A histidine, with a ring able both to pack and to hydrogen bond, sat among the leucines, alanines and charged residues of a mostly helical site on the target, an HPt domain-containing protein from Bordetella ansorpii.

Target sequence: MPMPPPPGGQADSPSHDQPGLAMLDLPRLRGICPDAAQLNRLLILAREHLHSDLVRMRAALERGDAVAAAERVHHIKGAACMLCRAGDGLLGQLDAARAAMLGCVTMPVIADEVKLMEDGLLKLDLQLLAALHGPAA

The starting design was a minibinder of 67 residues: DDAERLLRFAKYFIYDYIPDKVDKGEPSKSEVKEEAEFVLELLKQQGVDTSEFEIELDNALKILENR

Folding the sequences together gives this model.
Amino acid sequence: MPMPPPPGGQADSPSHDQPGLAMLDLPRLRGICPDAAQLNRLLILAREHLHSDLVRMRAALERGDAVAAAERVHHIKGAACMLCRAGDGLLGQLDAARAAMLGCVTMPVIADEVKLMEDGLLKLDLQLLAALHGPAA
Amino acid sequence: DDAERLLRFAKYFIYDYIPDKVDKGEPSKSEVKEEAEFVLELLKQQGVDTSEFEIELDNALKILENR
């Protein structure tokens, strides 16, 4: 049986039908940084900042400091807000993870929310890499 | 509102990221300053008043000088 095509892999209708819309809002970022070299430098800096905050978040969770971890997630959201389209699902995942860290919930619930936000951040990072390596090198 | 999103990122970068890196001894003062000045230059290109932000940066850099 032929495998059905993935929903995002089909030829979609123009403009109004955009399943799998990019998380990274390159058109807006080009408005901030019209110079391509400056845009690349901003993207590299943002990736480094996101990575550093993730490491610090994980270290805080390992030591049981959920408040410090929530602070890291709040900072990650600052970078994500700059990079992502308004209303992107990652922003809600970051809110949910932070709320779990600050709430009276069990460690498995916190870990579940962290996994969801980390999966979303991985997708964003892949889009950042694609933007940095461009189709015409 | 692109400038406001960039300002939010810059506030976390200058206010938290740089002081934490300084505390851990990872970057040199010149590296920290170069990254901060890049972000400030982007804000200025967007017409943002960076005066208070530059004061916060200067305070963080003075902490670096005491190492």
């Amino acid at each position: 049986m032929p495998m059905p095509p993935p929903p995002g892999g089909q030829a979609d209708s123009p403009s109004h039908d955009q399943p799998g819309l990019a998380m990274l809002d390159l058109p807006r970022l080009r408005g901030i940084c019209p110079d391509a070299a400056q845009l690349n430098r901003l993207l590299i800096l943002a990736r480094e900042h996101l990575h550093s905050d993730l490491v610090r978040m994980r270290a805080a969770l390992e030591r049981g400091d959920a408040v410090a971890a929530a602070e890291r997630v709040h900072h990650i959201k600052g970078a994500a807000c700059m990079l992502c389209r308004a209303g992107d699902g990652l922003l809600g995942q970051l809110d949910a993870a932070r709320a779990a860290m600050l709430g009276c919930v069990t460690m498995p619930v916190i870990a579940d929310e962290v996994k969801l936000m980390e999966d979303g951040l991985l997708k964003l990072d892949l889009q950042l890499l694609a933007a940095l390596h461009g189709p015409a090198a | 509102d692109d400038a406001e999103r960039l300002l939010r990122f810059a506030k976390y970068f200058i206010y938290d990221y740089i002081p934490d890196k300084v505390d851990k001894g990872e970057p040199s003062k010149s590296e920290v300053k170069e990254e901060a000045e890049f972000v400030l230059e982007l804000l200025k290109q967007q017409g943002v008043d960076t005066s208070e932000f530059e004061i916060e940066l200067d305070n963080a850099l003075k902490i670096l000088e005491n190492r």

Every structure and outcome here reflects a computed view of the interface, and none was measured in a laboratory. Mutated positions always belong to the binder.

The first mutant changed F to H at position 9, in helix 1, and Q to F at position 46, in helix 2. The starting design could not be placed reliably on the target, so neither old residue had known partners. Relative to the start, predicted affinity decreased. The mutant's placement was also uncertain, leaving the loss unexplained.

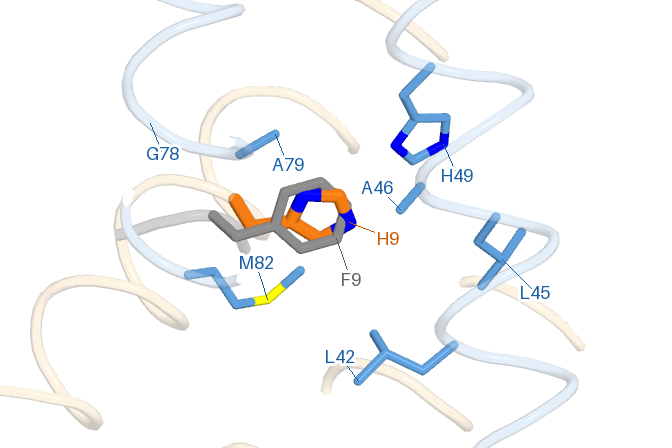
F to H at position 9 near target L45, H49 and M82, with the old side chain gray, the new one orange and target residues blue. In every panel, a dashed line is a polar contact in that particular model; the text goes by what most predictions agree on, which may be fewer bonds.

The next mutant changed L to E at position 42, in helix 2, again without known partners. As a result, modelled affinity fell. No dependable pose emerged, though the new charge may have suited its surroundings less well than leucine.

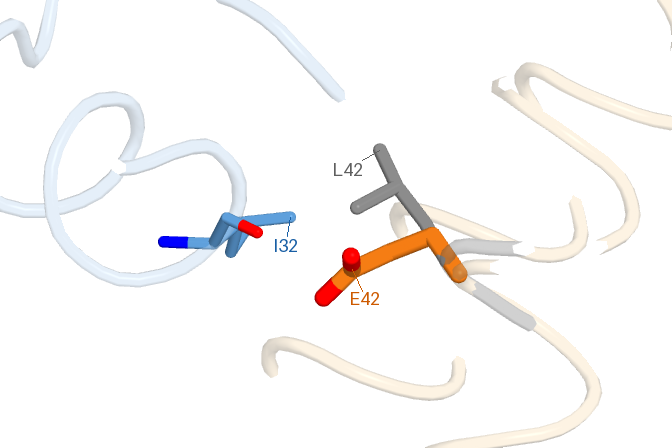
L to E at position 42, beside target I32.

Helix 1 of the still unplaced design then received F to Y at position 13 and D to S at position 20. For this mutant, predicted binding persisted about unchanged. There were no trustworthy contacts to interpret, and the starting design was retained.

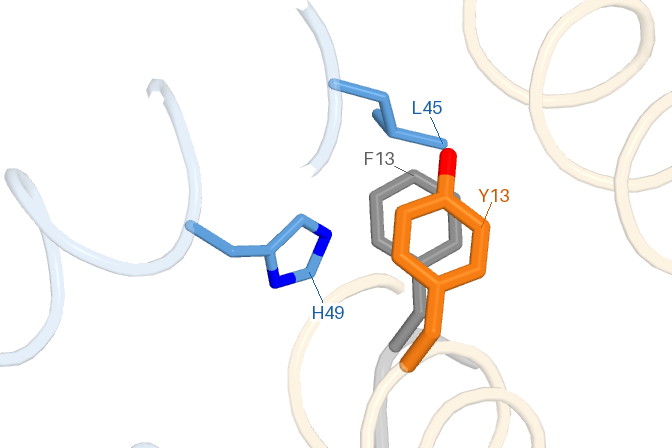
F to Y at position 13, beside target L45 and H49.

Changing F to V at position 9 replaced an aromatic ring with a small branched side chain. This was a predicted loss for binding. The pose stayed unresolved, but the single mutation suggested that hydrophobicity alone was insufficient there.

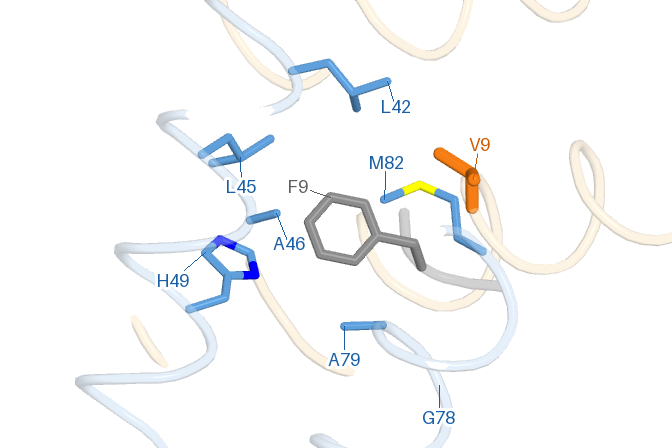
F to V at position 9, near target L45, H49 and M82.

Two helix 1 tyrosines, neither with established contacts, were replaced together: Y to S at position 12 and Y to H at position 17. Predicted affinity increased greatly over the start. The binder now took a well-defined position, with S12 resting against and hydrogen bonding to target H75, while H17 lay against target H49 and hydrogen bonded to target D53. Smaller polar side chains probably let the helix settle against this polar patch, although their separate shares were unknown. This became the best design so far.

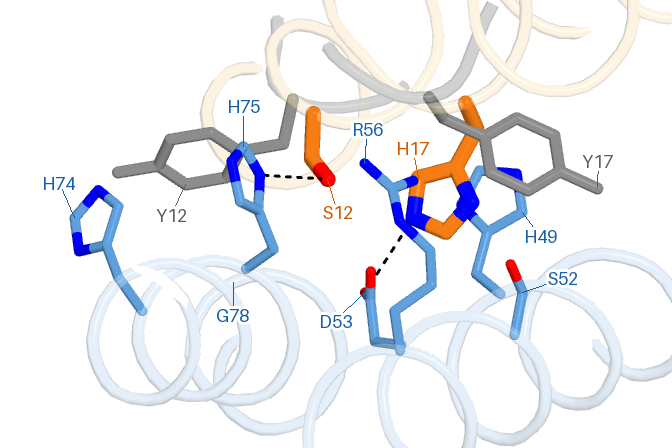
Y to S at position 12 and Y to H at position 17, with target H49, D53 and H75.

On that background came F to N at position 9 and D to E at position 20. F9 had nestled among target L45, A46, H49, A79 and M82, and D20 had formed a salt bridge with target R56. With these mutations, computed affinity dropped sharply, and the pose became uncertain. Since glutamate preserved the charge, removing the ring from its largely nonpolar pocket seemed the likelier cause.

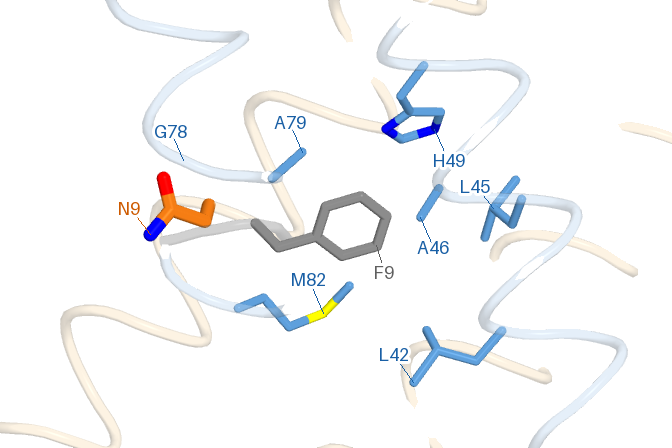
F to N at position 9, among target L45, A46, H49, A79 and M82.

Another mutant changed L to F at position 42, where the binder's leucine had touched target C33 and L42. Binding was predicted to deteriorate severely, and the binder lost its clear placement. Given the earlier glutamate result, this spot seemed to prefer a nonpolar side chain of modest size.

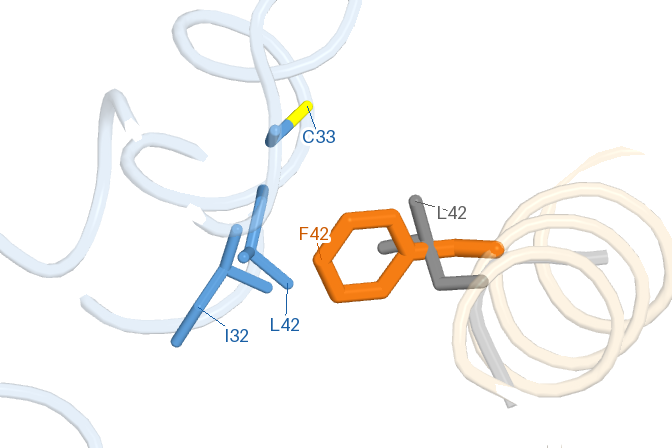
L to F at position 42, beside target I32, C33 and L42.

Changing F to Q at position 13 removed a ring that had leaned on target L45 and H49. The mutation was a loss for modelled binding. Q13 reached only target H49, and H17 lost its hydrogen bond to target D53. New contacts from binder F9 to target L42 and from binder L42 to target Q38 apparently did not compensate. The ring probably both covered target L45 and steadied the neighboring polar contacts.

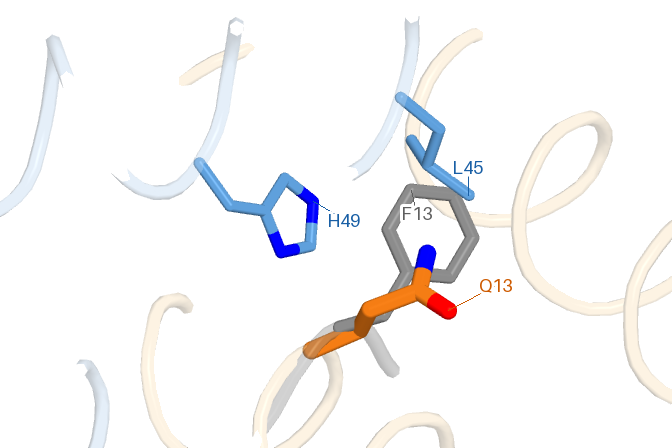
F to Q at position 13, beside target L45 and H49.

In helix 2, E to W at position 35 was paired with F to D at position 38. E35 had sat near the similarly charged target E48, while F38 had lain against target Q38, R41 and L42. Compared with the best design so far, predicted affinity decreased steeply, and no reliable pose remained. Losing the phenylalanine's packing, or adding a bulky tryptophan, may have outweighed any relief of repulsion.

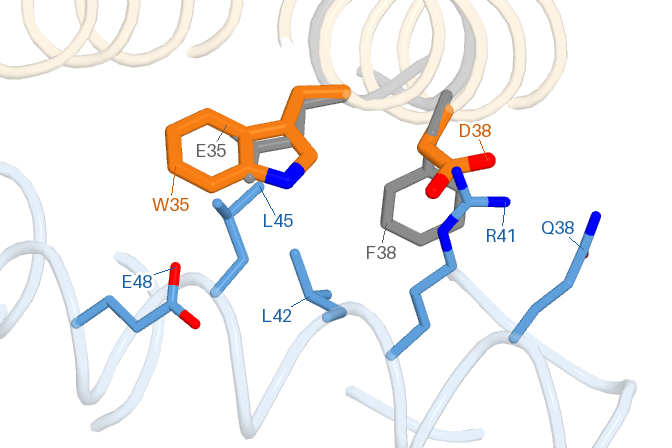
E to W at position 35 and F to D at position 38, with target Q38, R41, L42 and E48.

Next came R to L at position 5, in helix 1. The arginine had touched target R28, C81 and A86 and hydrogen bonded to the backbone of target C84. As a result of the mutation, expected affinity rose greatly. L5 kept contact with target R28 and C81, and binder L6 now met target I32, although D2 left target I32 and R8 left target C81. Removing a positive charge beside target R28 while preserving packing was probably worth more than the hydrogen bond. L5 was carried forward.

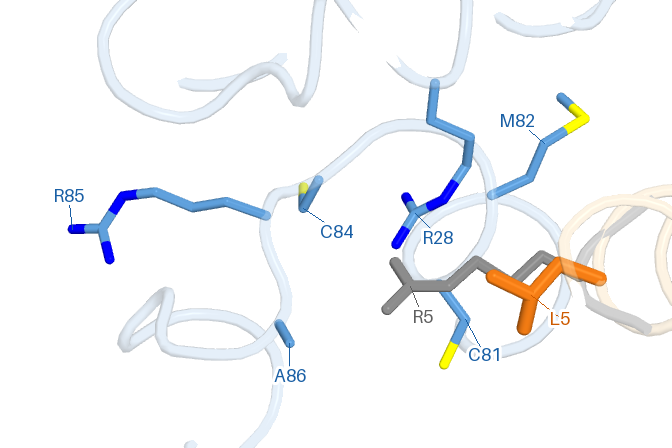
R to L at position 5, near target R28, C81, C84 and A86.

The following mutant combined L to E at position 5 with R to S at position 8. L5 had contacted target R28 and C81, and R8 had lain along target K77 and G78. Here, computed binding deteriorated markedly. E5 touched target C81 and M82 without pairing with target R28, S8 only grazed target G78, and L6 lost target I32. Reduced packing was a plausible cause, and an opposite charge had not guaranteed a salt bridge.

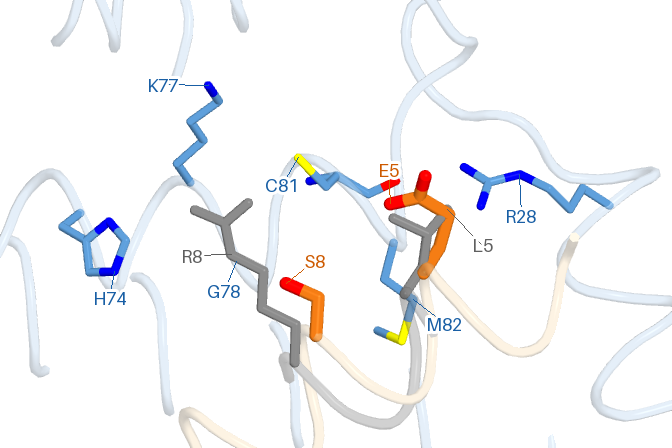
L to E at position 5 and R to S at position 8, with target R28, K77, G78 and C81.

F to V at position 13 and F to Q at position 38 removed two rings. Both had touched target L45, with F13 also meeting target H49 and F38 meeting target Q38, R41 and L42. The pair was a large predicted loss. V13 retained only target H49, and the new glutamine only target R41, with a hydrogen bond to its backbone. Other contacts shifted too, but uncovering the nonpolar surface around target L45 offered the simplest explanation.

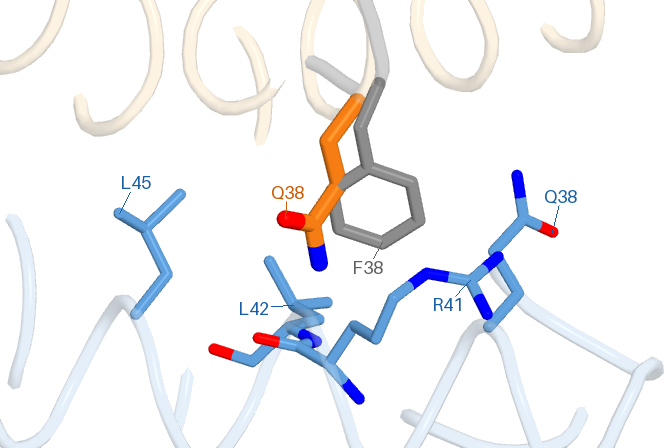
F to Q at position 38, beside target Q38, R41, L42 and L45.

At opposite ends of helix 1 came D to P at position 2 and D to H at position 20. The aspartates had formed salt bridges with target R28 and R56, respectively. Predicted affinity increased over the best design so far. P2 rested on target R28 and I32, and H20 on target R56. Proline often suits the start of a helix, and its nonpolar contact may have helped, but neither mutation was tested alone. Both were kept.

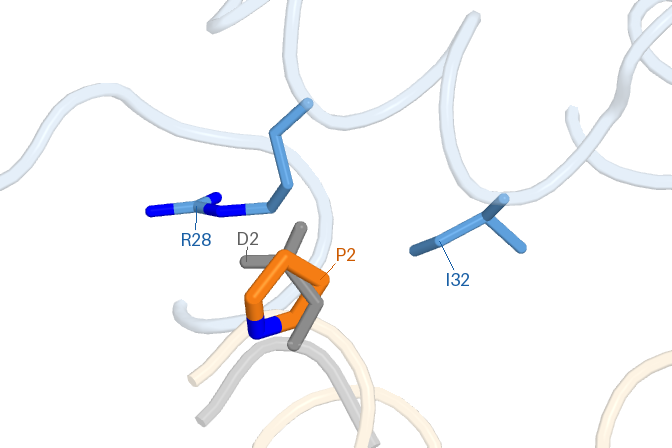
D to P at position 2, beside target R28 and I32.

E to S at position 41, in helix 2, and D to E at position 49, in a loop, altered residues with no lasting target contact. After these mutations, modelled affinity held. The replacements also stayed clear of the target, which probably explained the result, and neither was kept.

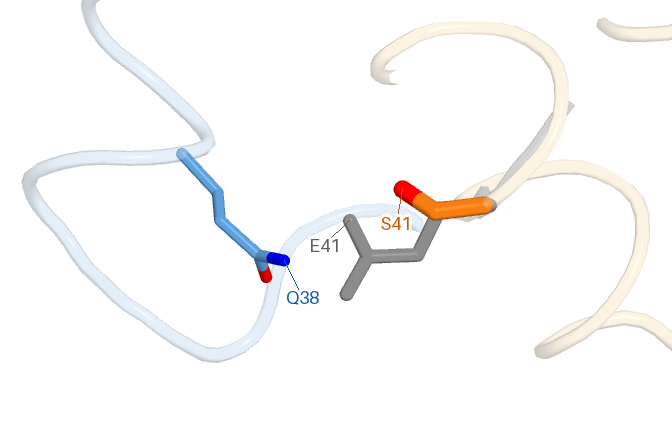
E to S at position 41, with target Q38.

Another mutant changed S to L at position 12 and D to P at position 16. S12 had hydrogen bonded to target H75. D16 had touched that histidine and formed salt bridges with target R56 and R72, despite lying near the target's acidic D53 and E71. Binding was expected to deteriorate greatly, and the pose became ill-defined. Lost polar contacts, crowding by leucine or a proline within the helix could each have contributed.

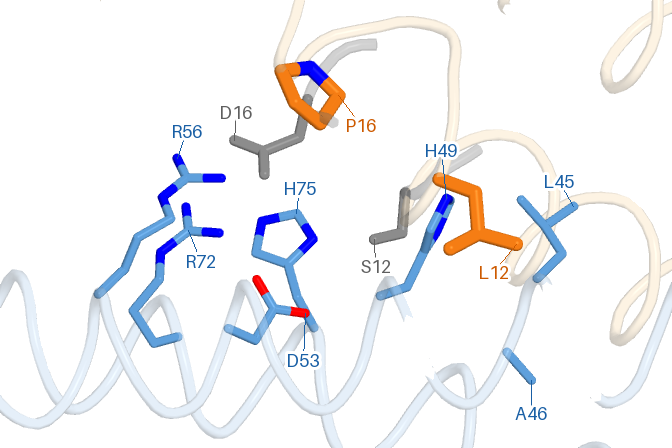
S to L at position 12 and D to P at position 16, with target R56, R72 and H75.

In helix 2, S to K at position 30 accompanied E to D at position 34. S30 had lacked a steady partner, and E34 had only brushed target R41. The pair was about neutral for predicted binding. K30 found no partner either, and a backbone hydrogen bond between D34 and target R41 brought no evident benefit. Neither mutation was retained.

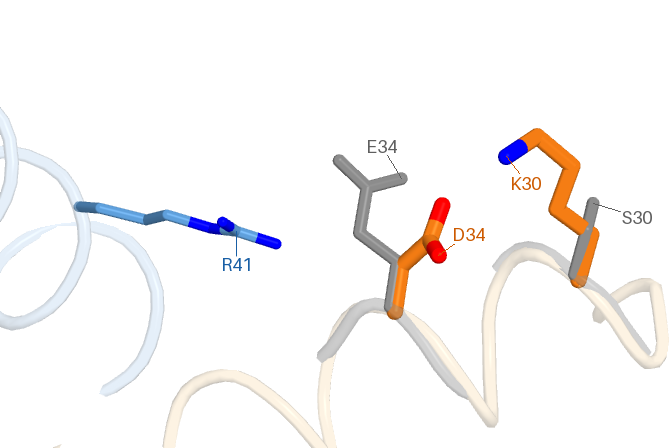
S to K at position 30 and E to D at position 34, with target R41.

E to D at position 34 was then combined with E to F at position 35, replacing glutamates near target R41 and E48, respectively. Against the best design so far, computed affinity fell sharply, and the binder could no longer be placed reliably. Because D34 had been tolerated alongside K30, suspicion fell on F35, whose bulk may have fitted poorly.

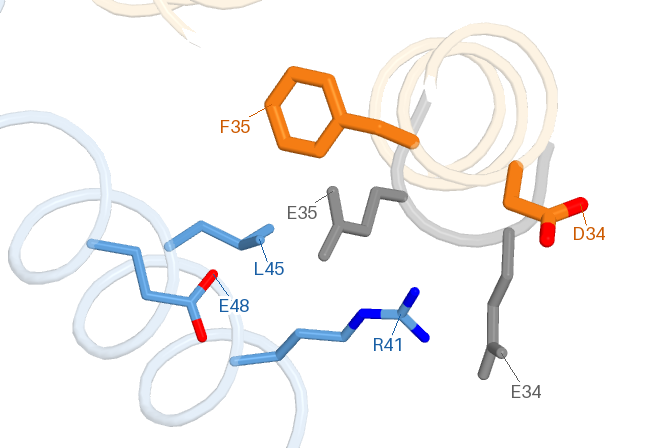
E to D at position 34 and E to F at position 35, with target R41, L45 and E48.

D to L at position 16 came with E to N at position 34. D16 had bridged target R56 and R72, while E34 had skimmed target R41. As a result of these mutations, predicted affinity decreased greatly. L16 touched target D53 and H75 but could form no salt bridges, and N34 remained marginal. Binder F9 lost target H49, while binder L42 gained target L42. The missing salt bridges were the likeliest cause.

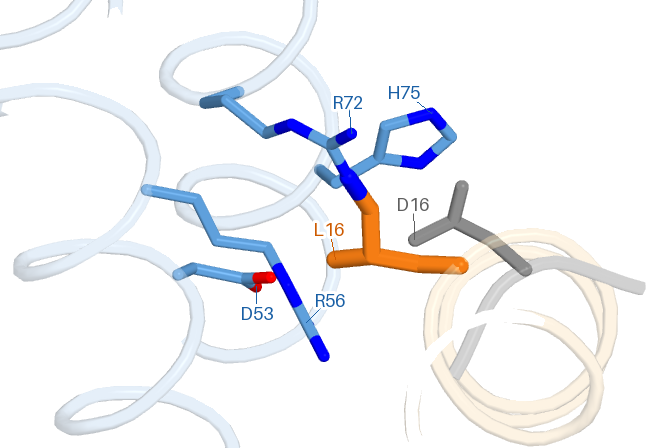
D to L at position 16, among target D53, R56, R72 and H75.

The best design overall carried P2, L5, S12, H17 and H20. It had a confidently modelled interface and far better predicted binding than the start.

Final sequence: DPAELLLRFAKSFIYDHIPHKVDKGEPSKSEVKEEAEFVLELLKQQGVDTSEFEIELDNALKILENR

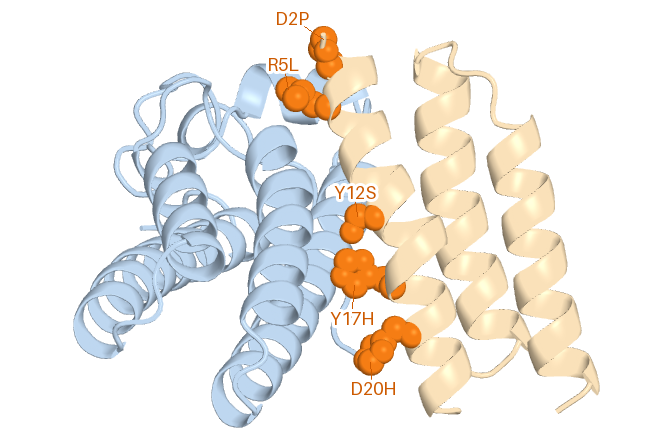
The whole final complex, with the target pale blue, the binder pale orange and side chains that differ from the start as orange spheres.

The predictions favored a binder whose first helix carried most of the interface. Its nonpolar center used F9 in the pocket around target A46, A79 and M82, and F13 over target L45 and H49. Helix 2 added F38 against target Q38, R41 and L42, and a leucine at position 42 beside target C33. The polar patch was best served by a small S12 at target H75, H17 at target H49 and D53, and an acidic D16 between target R56 and R72. Near target R28, the predictions preferred nonpolar L5, with P2 and the distant H20 helping as a pair.

They disfavored smaller or polar replacements for the interface phenylalanines, arginine or glutamate at position 5, and glutamate or phenylalanine at position 42. On the less certain evidence of paired mutations, they also argued against removing the acid at position 16 or placing a large aromatic side chain at position 35.